# Varying a nanobody against a Thermococcus rubrerythrin domain

The target, a rubrerythrin diiron-binding domain-containing protein from Thermococcus: MVIDVDIIQDVEILLKNLNGYELLSYAICNEKCGAETYEWLAKRVEGMLADEFLQLAGEKRKHAAQMSELFERLYPGMKPLEFNAPPLDTLPVCTEMMRVGDVENALALALISEAMGRDIYRKLQRMAGDEEVATLFGELAAIKENAYERLLKLYNEVIGE

The starting nanobody: DVQLVESGGGSVQAGGSLRLSCAASGRTSSTNTVAWFRQAPGKEREFVVAISKKIGLTSYADSVKGRFTISVDNAKDTVYLQMNSLKPEDTAVYYCAAVSSSGNGPFSPPYWGLGTQVTVSS

Predicted complex (target, then binder):
């Protein structure tokens, strides 16, 4: 397992009492940073692997746009919190992506990003009072779980043979 | 059960400064995120700035960036808005709002204060 258990625990602690404005702001940042990581990966592999990473990047950019639209609906006139890169030291996915120098570490950070996204959307789902909004977050959480599984297969292909 | 009280409004000449306060009482654990909005006569309410007290991140409207600064005094459960280089266009009623994580989840309407008048004369 490439994912650091201490990093996952730190993210859960950071998310523990965040409100929806904070969580949704972070989700938008996580999707954008994750897309950049997949784009970085696509430039460093060839063939079908590169195509798969570009597809994953496109999915994350769609989700960022979708969450930005939802944000405007839920918090009219407000702007998402600014997660500066660097140094957003308390949100390890964005910070670690700025320091990535090799494919294995980029894949590990991408796995963490998908797991974090899943957990963020599940938390937002439980917090939502509107059934339609809760369903949307549940669907996004499921999409992140699927992306995590796809990425784990790609990870094994890149380093495992 | 969160009450927000704004203070520090008043009249000032262009180029001057004012500091607004937003004091929270009641269940202050639901005031982790505080925002300032303003509404000029005949205009819609406009976002000014937000801060997440727990993680220290901010977001400023472009029209106030570099002139306004938000800060927090956790001991007093008070958020401050320092307004420098004030312009007549900053004339408005300023409201603080707290984005709550309690109640019906992340999408509950914020708690609003009653507002404090800021008037900037040319």
């Amino acid at each position: 397992m490439v994912i650091d258990v201490d990093i996952i625990q730190d993210v859960e602690i950071l998310l523990k009492n965040l409100n929806g404005y904070e969580l949704l702001s972070y989700a938008i940042c996580n999707e954008k940073c994750g897309a950049e990581t997949y784009e970085w990966l696509a430039k460093r592999v060839e063939g079908m692997l590169a195509d798969e990473f570009l597809q994953l990047a496109g999915e994350k950019r769609k989700h960022a746009a979708q969450m930005s639209e939802l944000f405007e609906r839920l918090y009219p006139g407000m702007k998402p919190l600014e997660f500066n890169a660097p140094p957003l030291d308390t949100l390890p996915v964005c910070t670690e992506m700025m320091r990535v120098g090799d494919v294995e570490n980029a894949l590990a950070l991408a796995l963490i990003s998908e797991a974090m996204g899943r957990d963020i959307y599940r938390k937002l789902q439980r917090m939502a009072g509107d059934e339609e909004v809760a369903t949307l977050f549940g669907e996004l959480a499921a999409i992140k779980e699927n992306a995590y599984e796809r990425l784990l297969k790609l990870y094994n292909e890149v380093i495992g043979e | 059960d969160v009450q927000l009280v704004e203070s520090g409004g008043g009249s000032v000449q262009a180029g001057g400064s004012l500091r607004l306060s937003c004091a929270a009482s009641g269940r202050t654990s639901s005031t982790n995120t505080v925002a300032w909005f303003r509404q000029a006569p005949g205009k819609e309410r406009e976002f000014v700035v937000a801060i997440s007290k727990k993680i220290g991140l901010t977001s400023y409207a472009d029209s106030v960036k570099g002139r306004f600064t938000i800060s927090v005094d956790n001991a007093k459960d008070t958020v401050y808005l320092q307004m420098n280089s004030l312009k007549p266009e900053d004339t408005a009623v300023y409201y603080c709002a707290a984005v709550s994580s309690s109640g019906n989840g992340p999408f509950s309407p914020p708690y609003w204060g009653l507002g404090t008048q800021v008037t900037v004369s040319s």

Residues are numbered sequentially along each chain, without an antibody numbering scheme. All structures and binding effects here are predictions from modelled interfaces, not measurements.

The site spans helices and loops. Initially, the binder's CDR1 meets target N19, Y21 and E22, while CDR2 and the framework follow the target loop from G77 to F83. CDR3 reaches a largely nonpolar patch including target L74, Y75, M127 and F137.

Each step changes the parent sequence, meaning the best design so far. Changed residues always belong to the binder.

## Step 1: CDR1 and CDR3

We begin with V34->M + S100->T + G103->S. V34 in CDR1 and G103 in CDR3 have no steady contacts, and S100 only grazes target N19.

The variant is expected to bind about as well as the parent sequence, which stays. F107 gains packing on target Y75, but none of the new residues engages the target, which may explain the tie.

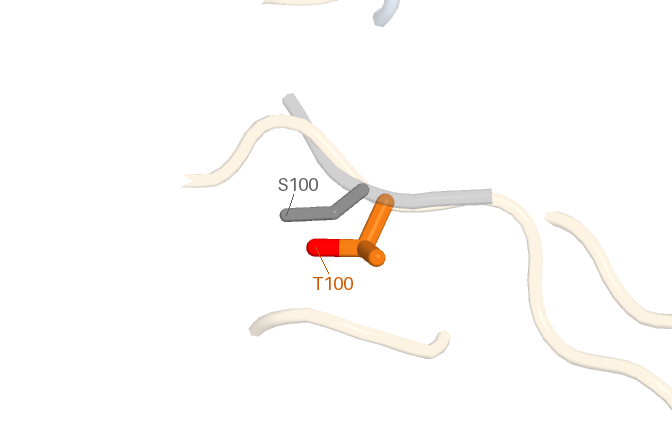
S100->T, with no target residue near enough to draw; close-ups show old side chains in gray, new ones in orange and target residues in blue. The close-ups each come from a single predicted structure, whose polar contacts are dashed; the text goes by what most predictions agree on, which may be fewer bonds.

## Step 2: CDR2 and CDR3

Next comes I55->L + G105->P + P106->G. I55 in CDR2 brushes target L18 and L81. In CDR3, G105 grazes target M127, while P106 packs against it and forms a backbone hydrogen bond to target Y75.

This is expected to be a stronger binder and becomes the parent sequence. L55 packs on target L18 and E22, P105 skims target M127, A128 and G129, and G106 has no steady contact. Leucine's shape may fit better, though the shifted proline could also contribute.

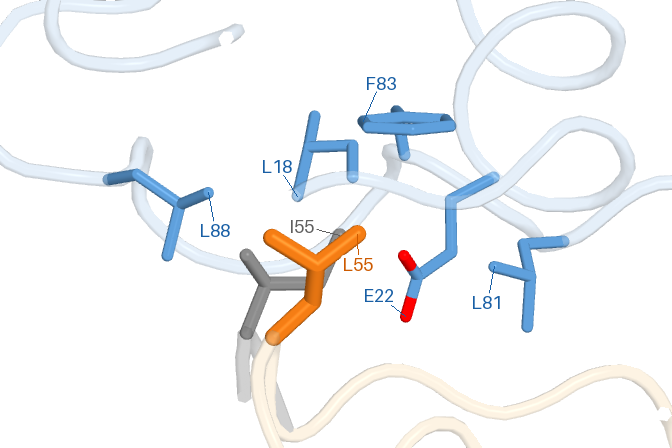
I55->L beside target L18, E22, L81 and F83.

## Step 3: CDR1

T33->V replaces a threonine that hydrogen-bonds to target N19 and packs on target Y21.

A stronger binder is expected, and the change is kept. V33 gives up the hydrogen bond but packs on both target Y21 and E22. Valine is about the same size, with a methyl replacing the hydroxyl, so this position appears to prefer nonpolar contact.

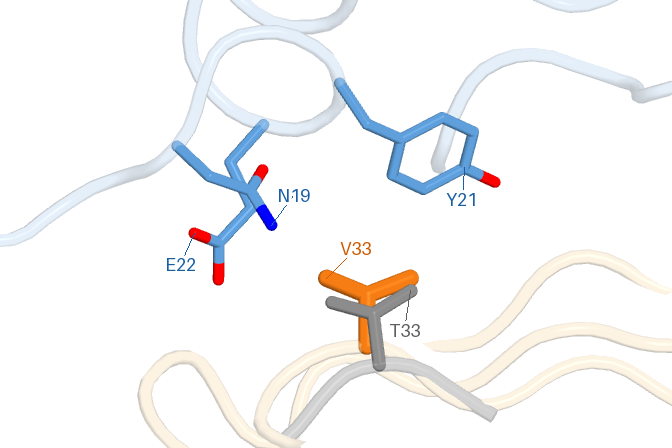
T33->V with target N19, Y21 and E22.

## Step 4: CDR3

G106->D puts an acid where glycine, in the current parent's model, makes a backbone hydrogen bond to target Y75.

The result is expected to be a weaker binder and is dropped. D106 holds no steady contact. Glycine may permit a backbone shape that aspartate disfavors, or the charge may sit poorly by this patch.

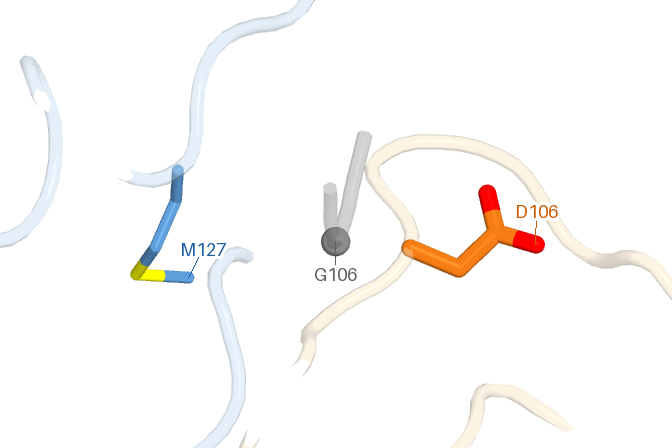
G106->D near target M127.

## Step 5: CDR3

V99->K + P105->R + S108->Y alters three loop positions. V99 packs on target Y21, Y75 and M78 and bonds through its backbone to target N19. P105 now packs on target M127, A128 and G129, while S108 has no steady partner.

We expect a much weaker binder, so the parent sequence stands. K99 packs only on target N19, R105 disengages, and Y108 meets target P76. Binder K54 also loses its hydrogen bond to target N17. Placing charges at two nonpolar contacts is a plausible cause.

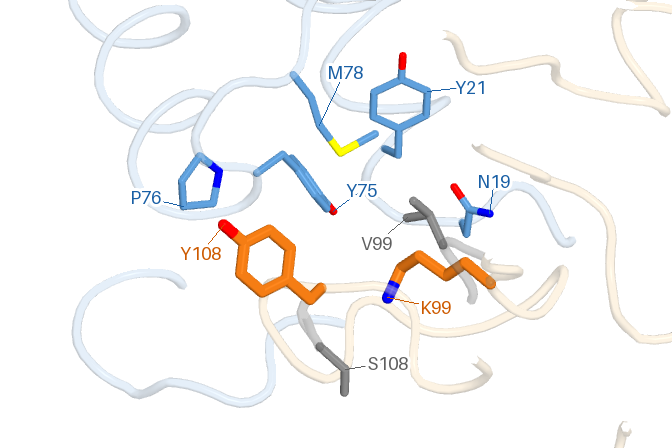
V99->K + S108->Y with target N19, Y21, Y75, P76 and M78.

## Step 6: CDR2 and CDR3

In S52->L + L55->T + P110->A, both CDR2 residues touch target E22. S52 hydrogen-bonds to it and also packs on target L81, while L55 also packs on target L18. P110 in CDR3 has no steady contact.

This variant is expected to be a far weaker binder and is discarded. It has no reliable modelled placement, so new contacts cannot be read. Leucine cannot supply serine's hydrogen bond, and threonine offers less nonpolar surface at 55; either could matter.

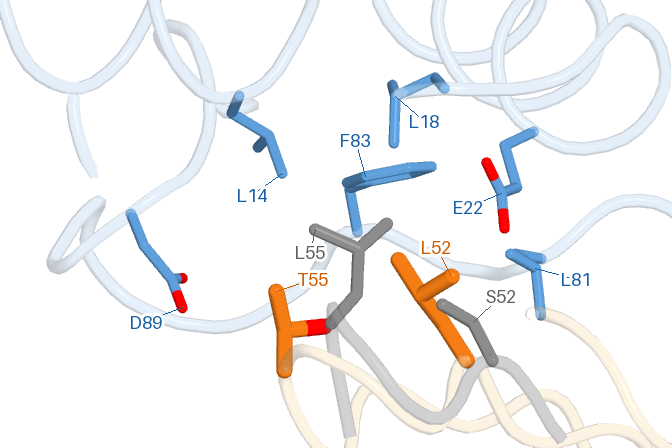
S52->L + L55->T around target L18, E22, L81 and F83.

## Step 7: CDR2 and CDR3

S59->P + V99->S replaces a CDR2 serine bonded to the backbone of target P80, and the valine lying against target Y21, Y75 and M78.

Again a much weaker binder is expected, and neither change survives. How it would sit on the target is uncertain. Proline cannot donate a hydrogen bond, and serine at 99 would probably leave nonpolar surface uncovered.

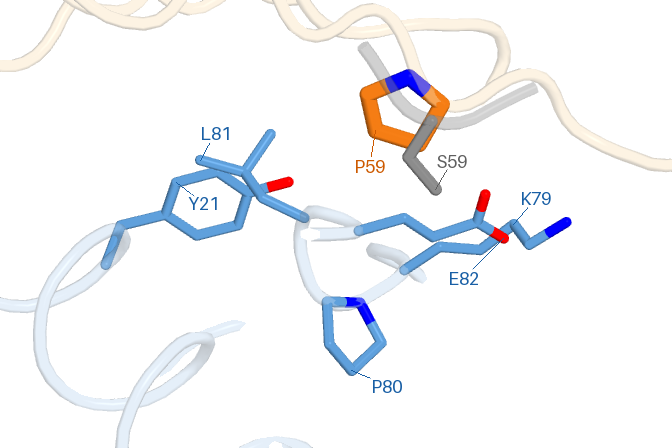
S59->P beside target Y21 and K79 through E82.

## Step 8: CDR2 and CDR3

S59->Y + S108->I revisits the serine bonded to target P80, along with a CDR3 serine lacking steady contacts.

The pair is expected to make a far weaker binder and is set aside. No dependable binding arrangement emerges. Tyrosine may be too bulky beside the target backbone, although I108 could share the blame.

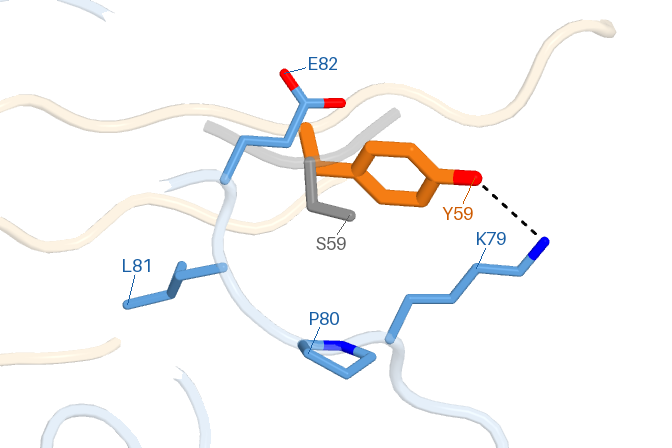
S59->Y beside target K79, P80, L81 and E82.

## Step 9: All three CDRs

N32->F + S52->A + S100->R replaces two residues that hydrogen-bond to target E22, N32 in CDR1 and S52 in CDR2. S100 lightly touches target N19.

The expected result is a much weaker binder, leaving the parent sequence in place. F32 and A52 merely graze target E22, R100 only brushes target N19, and L55 loses its packing. The target's carboxylate probably suffers from being stripped of these polar partners.

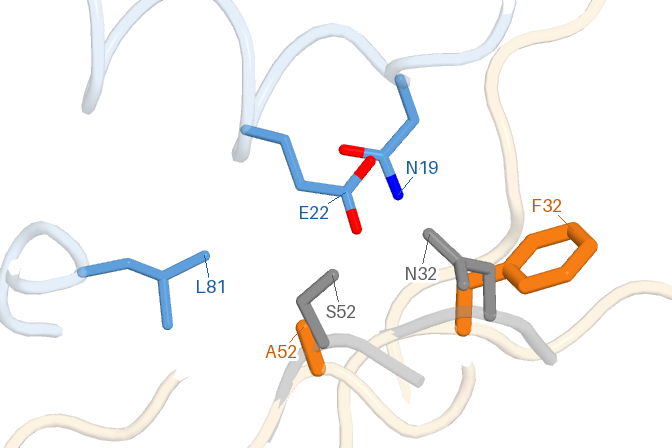
S52->A + N32->F with target N19, E22 and L81.

## Step 10: CDR2 and CDR3

L57->A + F107->Y changes two hydrophobic contacts. L57 in CDR2 packs on target L81 and F83, and F107 in CDR3 on target G20, L74, L124 and A128.

The new sequence is expected to be a stronger binder, and both changes carry forward. A57 still packs on target F83, but Y107 has no steady contact. Binder S52 also loses target L81, and K54 its bond to target N17. These contacts do not explain the gain.

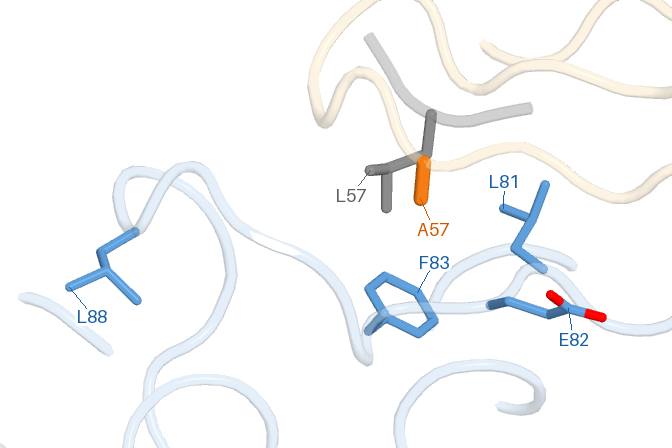
L57->A with target L81, E82, F83 and L88.

## Step 11: CDR2 and CDR3

With L55->D + S108->H, the outgoing leucine packs on target L18, E22 and F83, and the serine just reaches target Y75.

A far weaker binder is expected, so both changes are dropped. H108 makes no steady contact, and D55 lies close to the like charge of target E22. Repulsion and lost packing are the likely costs.

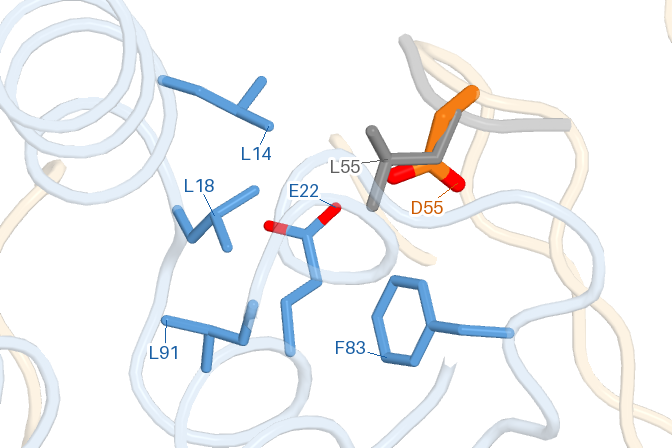
L55->D among target L14, L18, E22 and F83.

## Step 12: CDR2 and CDR3

A50->L + S108->E enlarges two lightly engaged residues. A50 in CDR2 brushes target Y21 and L81, and S108 brushes target Y75.

This too is expected to be a much weaker binder and is not kept. L50 packs on target K79 and L81, and E108 finds no steady partner. The binder shifts, gaining some contacts while V33 and S52 lose their packing on target E22. Leucine may wedge it out of position.

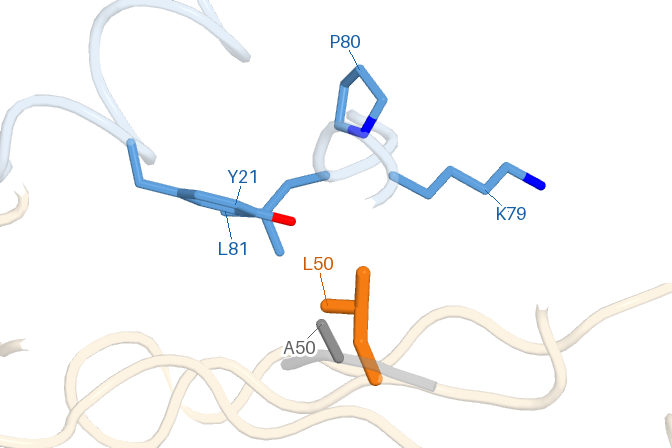
A50->L with target Y21, K79, P80 and L81.

## Step 13: CDR2 and CDR3

Now consider L55->M + S59->V + N104->S. L55 packs on target L18, E22 and F83. S59 bonds to target P80 and packs on target K79 and L81, while N104 in CDR3 skims target M127 and G129.

We expect a weaker binder and retain the parent sequence. M55 adds target P87, V59 packs along target K79 through E82 without the hydrogen bond, and S104 remains marginal. Framework D62 and K65 lose their salt bridges to target K79 and E82, and Y60 its backbone bond to K79. The added packing apparently cannot offset these polar losses.

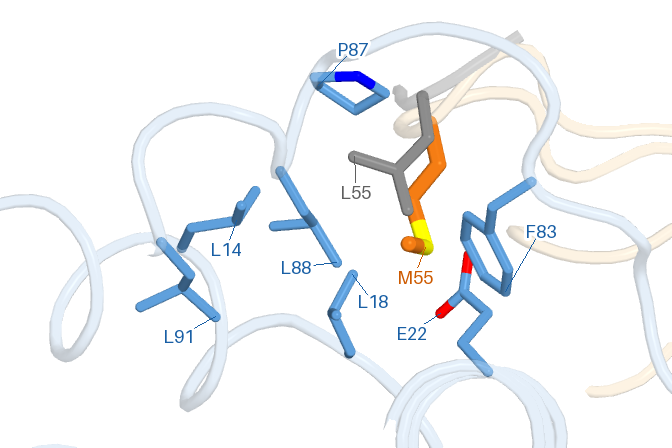
L55->M with target L18, E22, F83 and P87.

## Step 14: CDR3

In V99->M + S101->K + N104->E, the valine packs on target Y21 and makes a backbone bond to target N19. S101 grazes that asparagine, and N104 grazes target M127 and G129.

Together they are expected to give a stronger binder, which becomes the parent sequence. M99 packs on target Y21 and M78, K101 packs on target N17, and E104 touches only lightly. Binder P105 gains target F137, A50 packs on target Y21, and G106 regains its bond to target Y75. Methionine's nonpolar reach may help seat the loop, though its effect is not isolated.

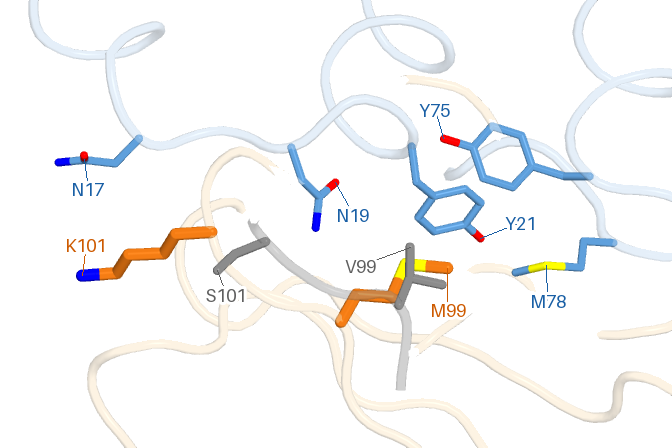
V99->M + S101->K with target N17, N19, Y21, Y75 and M78.

## Step 15: CDR3

P105->Y + G106->R replaces the proline packed on target L124, M127, A128 and F137, and the glycine bonded to target Y75.

The variant is expected to be a weaker binder and is dropped. Y105 packs on target L74, M127 and A128, while R106 only brushes target L74 and Y75. The backbone bond between binder G103 and target G20 disappears, suggesting that the proline-glycine pair shapes the loop.

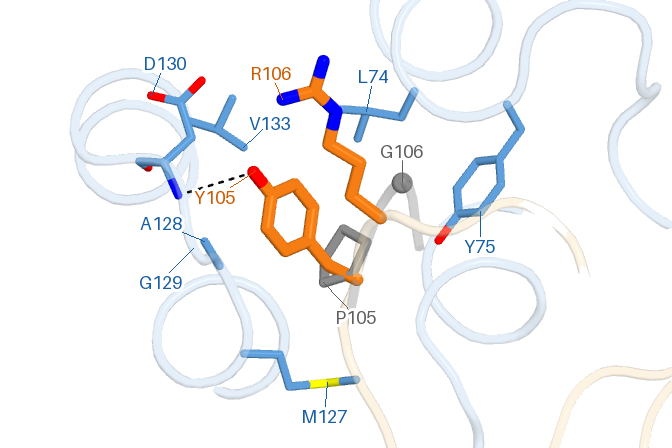
P105->Y + G106->R near target L74, Y75, M127 and A128.

## Step 16: CDR3

E104->D + G106->R shortens a glutamate that skims target G20, Y75, M127 and G129, and again replaces the glycine bonded to target Y75.

A weaker binder is expected, so the parent sequence remains. R106 forms salt bridges with target D130 and E132, but D104 sits near the like charge of D130. Binder G103 loses its backbone bond, P105 loses target L124, and L55 loses target E22. Repulsion and a disturbed loop probably outweigh the new bridges.

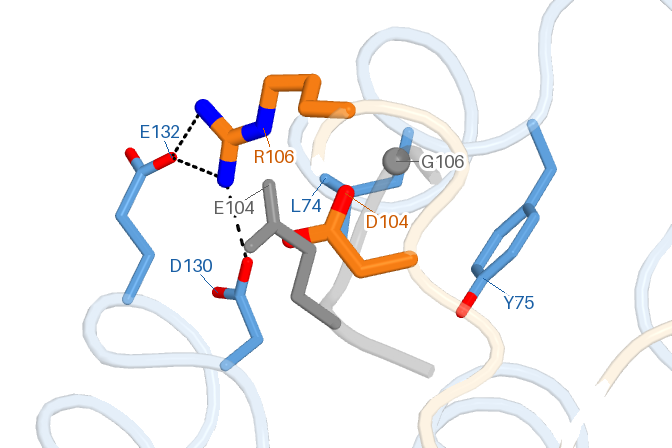
E104->D + G106->R with target L74, Y75, D130 and E132, the old binder overlaid on the new pose.

## The resulting design

The best design comes from step 14 and carries T33->V + I55->L + L57->A + V99->M + S101->K + N104->E + G105->P + P106->G + F107->Y. It is expected to be a far stronger binder than the start, and its interface is modelled with confidence.

Its sequence: DVQLVESGGGSVQAGGSLRLSCAASGRTSSTNVVAWFRQAPGKEREFVVAISKKLGATSYADSVKGRFTISVDNAKDTVYLQMNSLKPEDTAVYYCAAMSKSGEPGYSPPYWGLGTQVTVSS

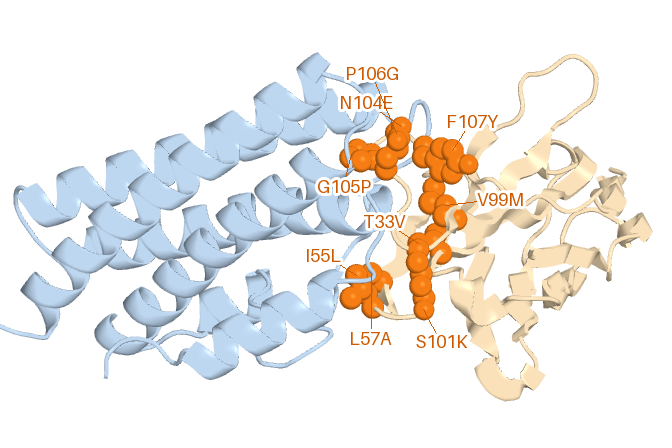
The final complex, with the target pale blue, the binder pale orange and side chains that differ from the start as orange spheres.

## What this target wants

Around target E22, the predictions favor hydrogen-bonding side chains at binder 32 and 52, flanked by nonpolar V33 and L55. Valine at 33 is the only gain isolated by a single change, so the other preferences are less certain.

Along target K79 through F83, they favor small residues at binder 50 and 57 and serine at 59, with the backbone bonds of T58 and Y60 and the salt bridges of D62 and K65 intact. Binder F37, F47 and M99 cover target M78, with M99 also meeting target Y21. In CDR3, P105 fills the nonpolar patch at target L124, M127, A128 and F137, while G103 and G106 supply backbone bonds.

The predictions argue against an acid at binder 55, bulk at 50 or 59, lysine or serine at 99, and charge at 105 or 106. Every variant replacing S108 also fared much worse, though always with other changes. Extra contacts are not favored when they cost the established hydrogen bonds and packing.